Mutating a minibinder against TsaE

The target was the Flavobacteriaceae tRNA threonylcarbamoyladenosine biosynthesis protein TsaE: MTLVYTLEDLPDVAKKLISNIKHKIILFDASMGTGKTTLIKEICKQLGVQDVISSPTYSLVNEYKSNNGLIYHFDFYRIENEEEAYHIGFEEYLDSDAWVFIEWPDKIANLLPENVSKVKIDLLENQKRSLSYN

Starting minibinder: QVYDLDFSDLSFDDIEPILRRIAEVYRRRAPGADSAEVNLRVGDRRYRATIRRNPLRPNGYFIYIENLDLGSAQAFLFQYHPR

All structures and binding effects described here are predictions, and none was measured.

The first mutant changed glutamate 16 to histidine and asparagine 54 to lysine, and predicted affinity decreased sharply from the starting design, the initial template. Helical Glu16 had rested against target Tyr58, while loop residue Asn54 had hydrogen-bonded to target Glu84. The mutant could not be placed reliably, so its contacts offered no explanation.

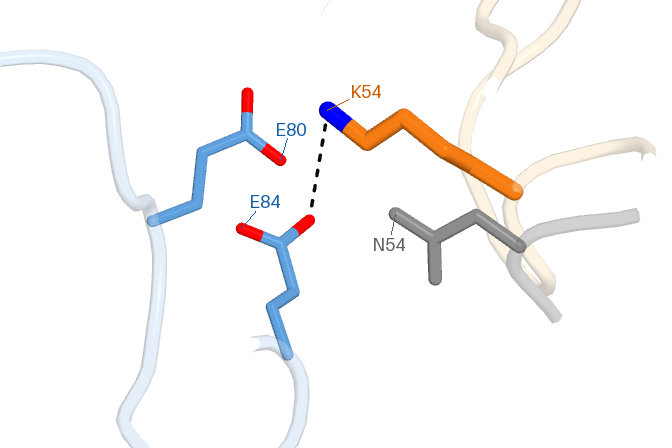
Asparagine 54 to lysine near target Glu80 and Glu84, with the old side chain gray, the new one orange and target residues blue. Throughout, dashed lines are the polar contacts of just the one model drawn; a bond that most other predictions lack is treated as absent in the text.

In the same loop, leucine 56 to arginine with arginine 57 to glutamate was predicted to be very damaging. Arg56 gained a salt bridge to target Glu83. However, Arg57 had paired with target Glu80 and Glu84 and hydrogen-bonded to the target's Arg78 backbone. Glu57 lost these contacts and put negative charge beside Glu84, probably repelling this acidic patch.

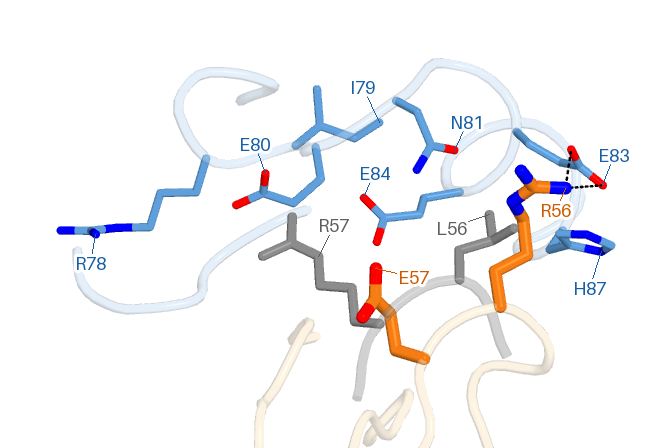
Leucine 56 to arginine and arginine 57 to glutamate, with target Arg78, Glu80, Glu83 and Glu84.

Leucine 19 to phenylalanine, tyrosine 64 to glutamate and leucine 77 to phenylalanine came out far behind in the prediction. Helical Phe19 only grazed target Tyr58, where leucine had nestled. In strand 4, Glu64 lost tyrosine's hydrogen bond to target Glu63, an unsuitable partner for another acid. Phe77, in strand 5, added contacts with target Leu60 and Arg78, apparently without compensating.

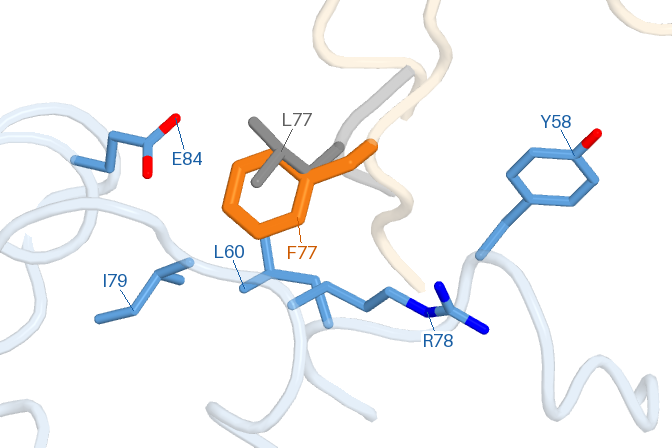
Leucine 77 to phenylalanine, with target Tyr58, Leu60, Arg78, Ile79 and Glu84.

Arginine 57 to lysine with leucine 77 to isoleucine was expected to reduce affinity. Lysine kept the salt bridges but missed the target's Arg78 backbone, suggesting that arginine offered more than charge. Ile77 also traded target Ile79 for Leu60.

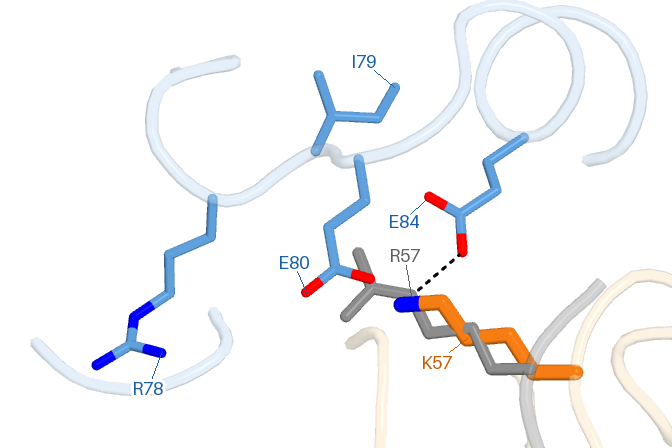
Arginine 57 to lysine, with target Arg78, Ile79, Glu80 and Glu84.

With phenylalanine 62 to tyrosine, tyrosine 64 to arginine and serine 72 to asparagine, predicted affinity increased, and this became the template. Arg64 replaced the hydrogen bond to target Glu63 with a salt bridge. In strand 5, Asn72 reached the target's Asp51 backbone and Tyr64, where serine had made little contact. Both plausibly helped. Tyr62, in strand 4, stayed against target Ile88 but left Glu84 and His87.

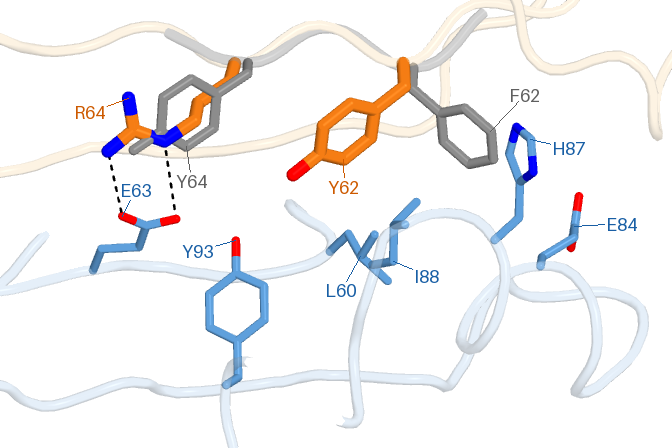
Phenylalanine 62 to tyrosine and tyrosine 64 to arginine, with target Glu63, Glu84, His87 and Ile88.

Proline 55 to isoleucine, leucine 56 to phenylalanine and arginine 64 to glutamine were together predicted to impair binding. Ile55 lost proline's contact with target His87, although Phe56 picked that residue up. Neutral Gln64 gave up the salt bridge to target Glu63, a likely cost.

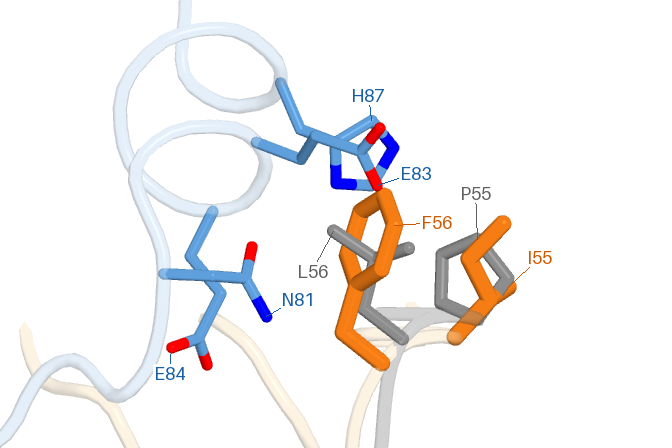
Leucine 56 to phenylalanine and proline 55 to isoleucine, with target Asn81, Glu83, Glu84 and His87.

Combining phenylalanine 12 to tyrosine, alanine 75 to serine and leucine 77 to tyrosine was expected to reduce affinity greatly. Loop residue Tyr12 reached target Ile53 and Ser55, but the binder moved. Ser75 paired its backbone with target Glu63, and Tyr77 took over alanine's former partners, Leu60 and Val61. Strand 5 had slipped along the target, and the binder's Asn54 lost its hydrogen bond.

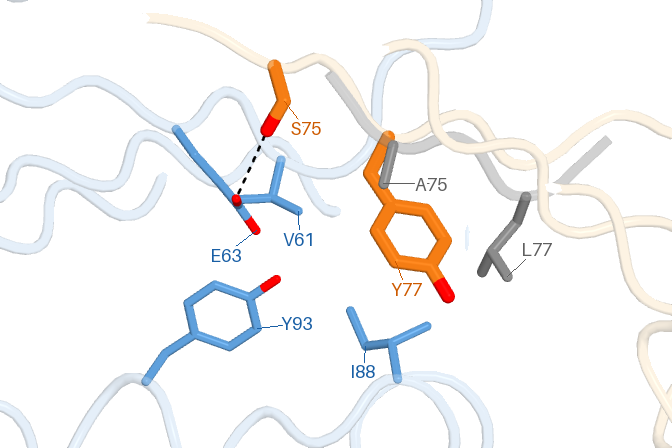
Leucine 77 to tyrosine and alanine 75 to serine, with target Val61, Glu63, Ile88 and Tyr93 and the old binder overlaid on the new pose.

Phenylalanine 12 to tyrosine with aspartate 13 to glutamate came out ahead in the prediction and was carried forward. Neither loop position had held a lasting contact in the template. Now Tyr12 lay against target Pro56, a good surface for an aromatic ring, and Glu13 brushed target Ser55. Tyr12 alone therefore seemed unlikely to explain the previous loss.

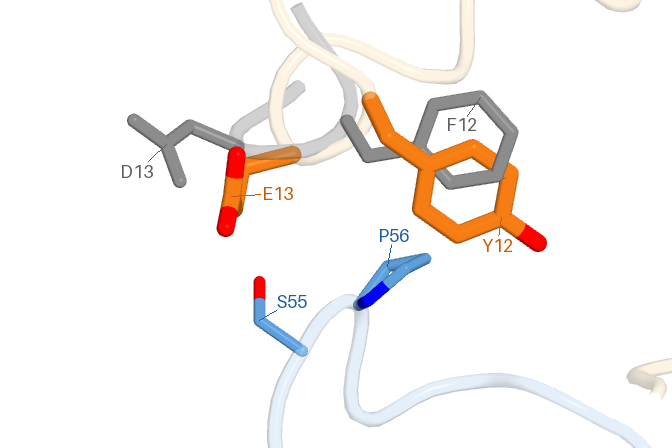
Phenylalanine 12 to tyrosine and aspartate 13 to glutamate, with target Ser55 and Pro56.

Glycine 32 to arginine, alanine 75 to threonine and glutamine 79 to glutamate were jointly predicted to be advantageous, giving a new template. Thr75 preserved the backbone pairing and added contact with target Val61, perhaps through its methyl group. Loop residue Arg32 stayed clear of the target. Glu79, in strand 5, sat near the similarly charged target Glu80, so its contacts did not explain the gain.

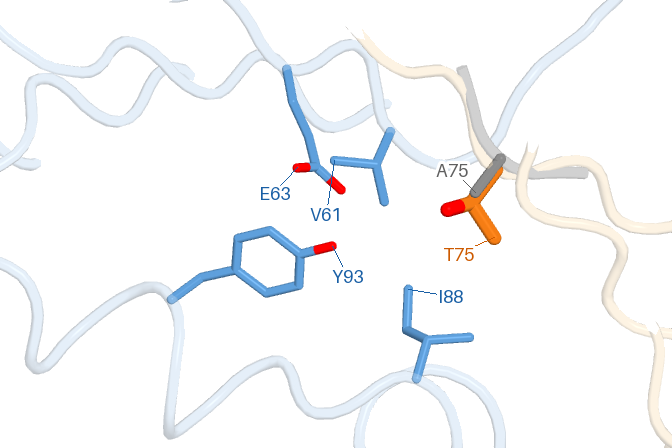
Alanine 75 to threonine, with target Val61, Glu63, Ile88 and Tyr93.

Tyrosine 62 to phenylalanine with phenylalanine 76 to methionine was predicted to impair binding severely. In this template, Tyr62 touched target Leu60, Glu84, His87 and Ile88 and hydrogen-bonded to His87, a bond phenylalanine could not make. Phe76, in strand 5, had covered target Thr57, Tyr58 and Ser59. Flexible Met76 left that surface as the binder repositioned, suggesting that the ring had been an anchor.

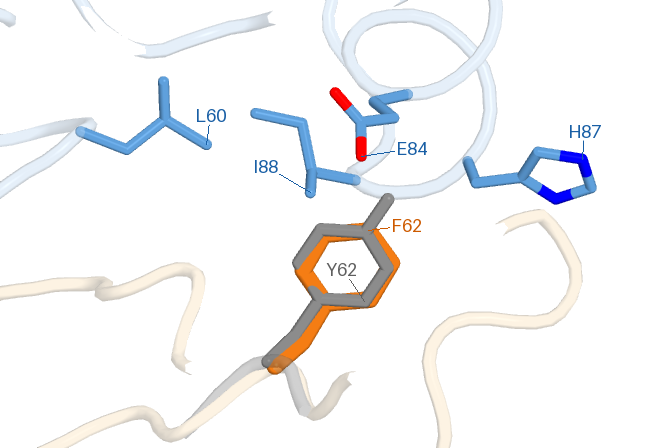
Tyrosine 62 to phenylalanine, with target Leu60, Glu84, His87 and Ile88.

After isoleucine 15 to lysine, asparagine 54 to aspartate and leucine 70 to asparagine, predicted affinity decreased steeply. Helical Lys15 lost isoleucine's contact with target Thr57. Asp54 replaced the hydrogen bond to target Glu84 with probable repulsion. Loop residue Asn70 stayed against target Asp51 and added a hydrogen bond, which was apparently not enough.

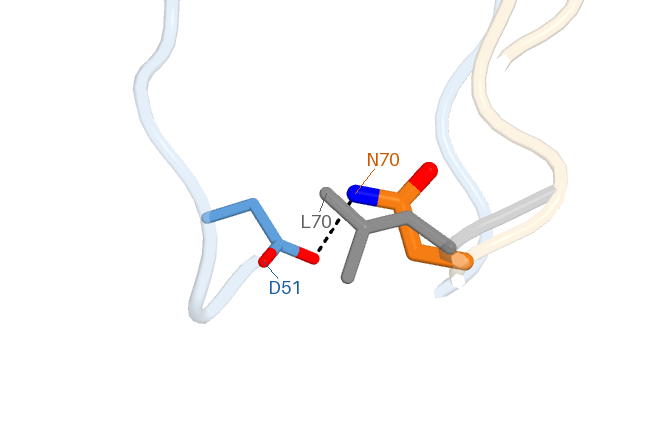
Leucine 70 to asparagine, with target Asp51.

Glutamate 16 to tyrosine, tyrosine 62 to methionine and arginine 64 to lysine finished far behind the template in the prediction. Tyr16 lost only a marginal contact with target Thr57, and Lys64 kept the salt bridge to target Glu63. Met62 was the likelier problem, since it lost the hydrogen bond to target His87 and no longer reached Leu60 or Glu84.

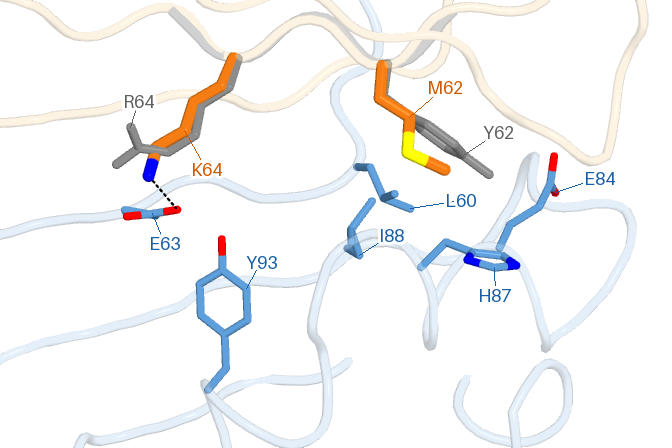
Tyrosine 62 to methionine and arginine 64 to lysine, with target Leu60, Glu63, Glu84, His87 and Ile88.

Leucine 56 to arginine, alanine 73 to glycine and glutamine 74 to phenylalanine were predicted to be damaging. Arg56 again paired with target Glu83. In strand 5, Gly73 kept its backbone bond to target Glu63 but lost the side-chain contact. Phe74 reached target Ser55 and Pro56 but could not replace glutamine's hydrogen bonds to Ser59 and Asn62. These strand losses may have outweighed the new salt bridge.

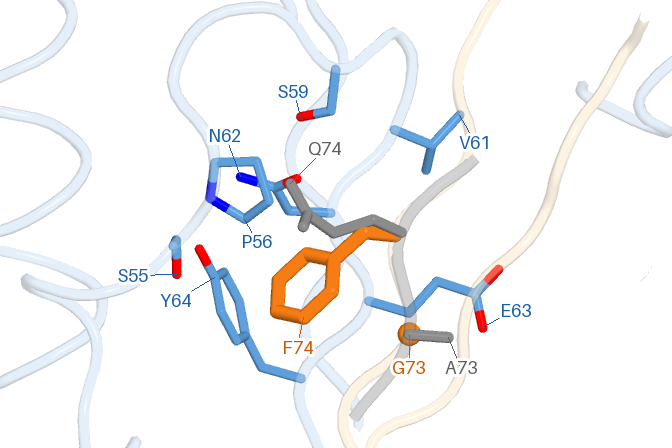
Glutamine 74 to phenylalanine and alanine 73 to glycine, with target Ser55, Pro56, Ser59, Asn62 and Glu63.

Arginine 57 to tyrosine, phenylalanine 76 to leucine and leucine 77 to tyrosine were expected to reduce affinity substantially. Uncharged Tyr57 gave up the salt bridges to target Glu80 and Glu84. Leu76 retained only target Tyr58, and Tyr77 scarcely reached leucine's partner, target Leu60. Any of these could have contributed.

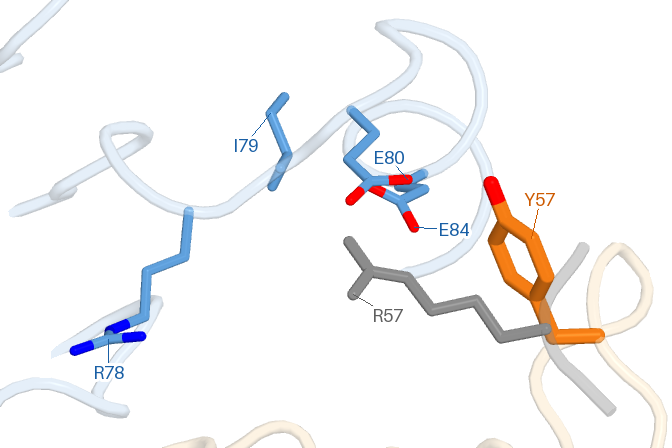
Arginine 57 to tyrosine, with target Arg78, Ile79, Glu80 and Glu84.

For tyrosine 62 to arginine with phenylalanine 76 to tyrosine, predicted affinity decreased greatly. Arg62 hydrogen-bonded to the target's His87 backbone and kept Ile88 but lost Leu60 and Glu84, suggesting that this partly hydrophobic site suited a ring better. Tyr76 kept target Tyr58 and Ser59 but lost Thr57.

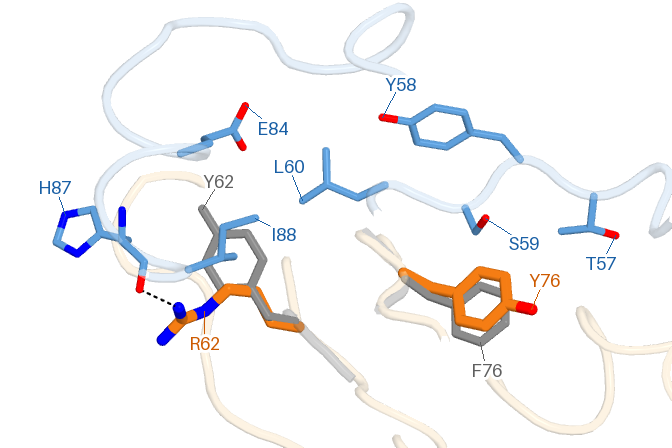
Tyrosine 62 to arginine and phenylalanine 76 to tyrosine, with target Thr57, Tyr58, Leu60, His87 and Ile88.

Asparagine 72 to serine with threonine 75 to arginine was predicted to be highly damaging. Ser72 lost asparagine's contacts, which in this template were with target Tyr64 and the Lys65 backbone. Arg75 paired with target Glu63 instead of Leu60 and Val61. The strand had slipped again, perhaps because arginine fitted poorly beside Val61.

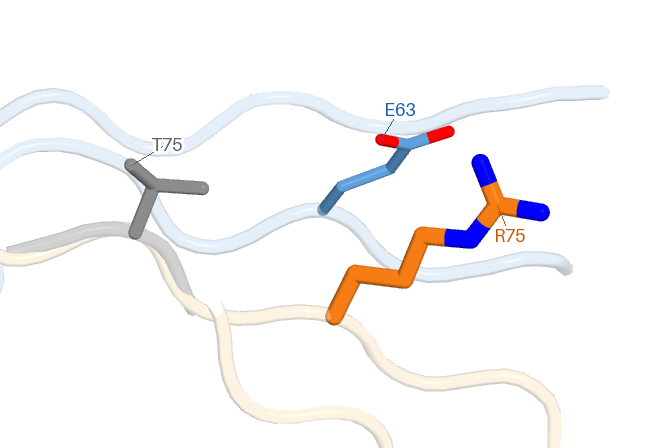
Threonine 75 to arginine, with target Glu63 and the old binder overlaid on the new pose.

The best design carried Tyr12, Glu13, Arg32, Tyr62, Arg64, Asn72, Thr75 and Glu79. It came out far ahead of the start in the prediction, with a confidently modelled interface: QVYDLDFSDLSYEDIEPILRRIAEVYRRRAPRADSAEVNLRVGDRRYRATIRRNPLRPNGYYIRIENLDLGNAQTFLFEYHPR

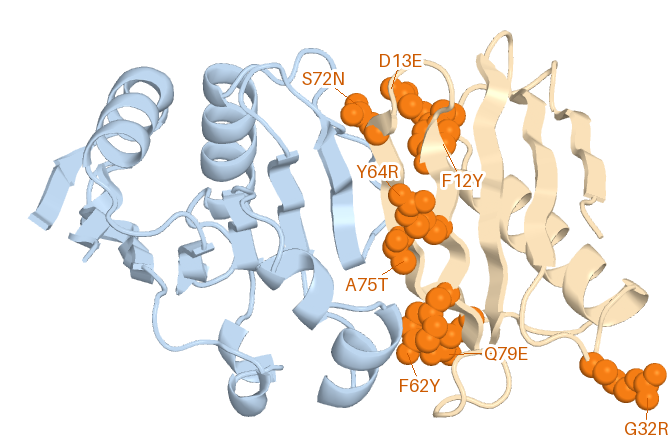
The final complex, with the target pale blue, the binder pale orange and side chains that differ from the start as orange spheres.

Since mutations always came in groups, individual preferences remain inferences. The predictions favored keeping binder strand 5 paired with target Leu60, Val61 and Glu63. That meant asparagine at 72, alanine at 73, hydrogen-bonding glutamine at 74, compact threonine at 75, phenylalanine at 76 over target Tyr58, and leucine at 77. They also favored Arg57 and neutral Asn54 facing the target's Glu80 and Glu84 patch, a positive side chain at 64 for target Glu63, and Tyr62 against target His87 and Ile88.

The predictions argued against acids at binder positions 54, 57 and 64, aromatics at 77, and losing the ring at 62 or 76. Above all, they disfavored mutants that slid the strand out of register, even when new contacts formed.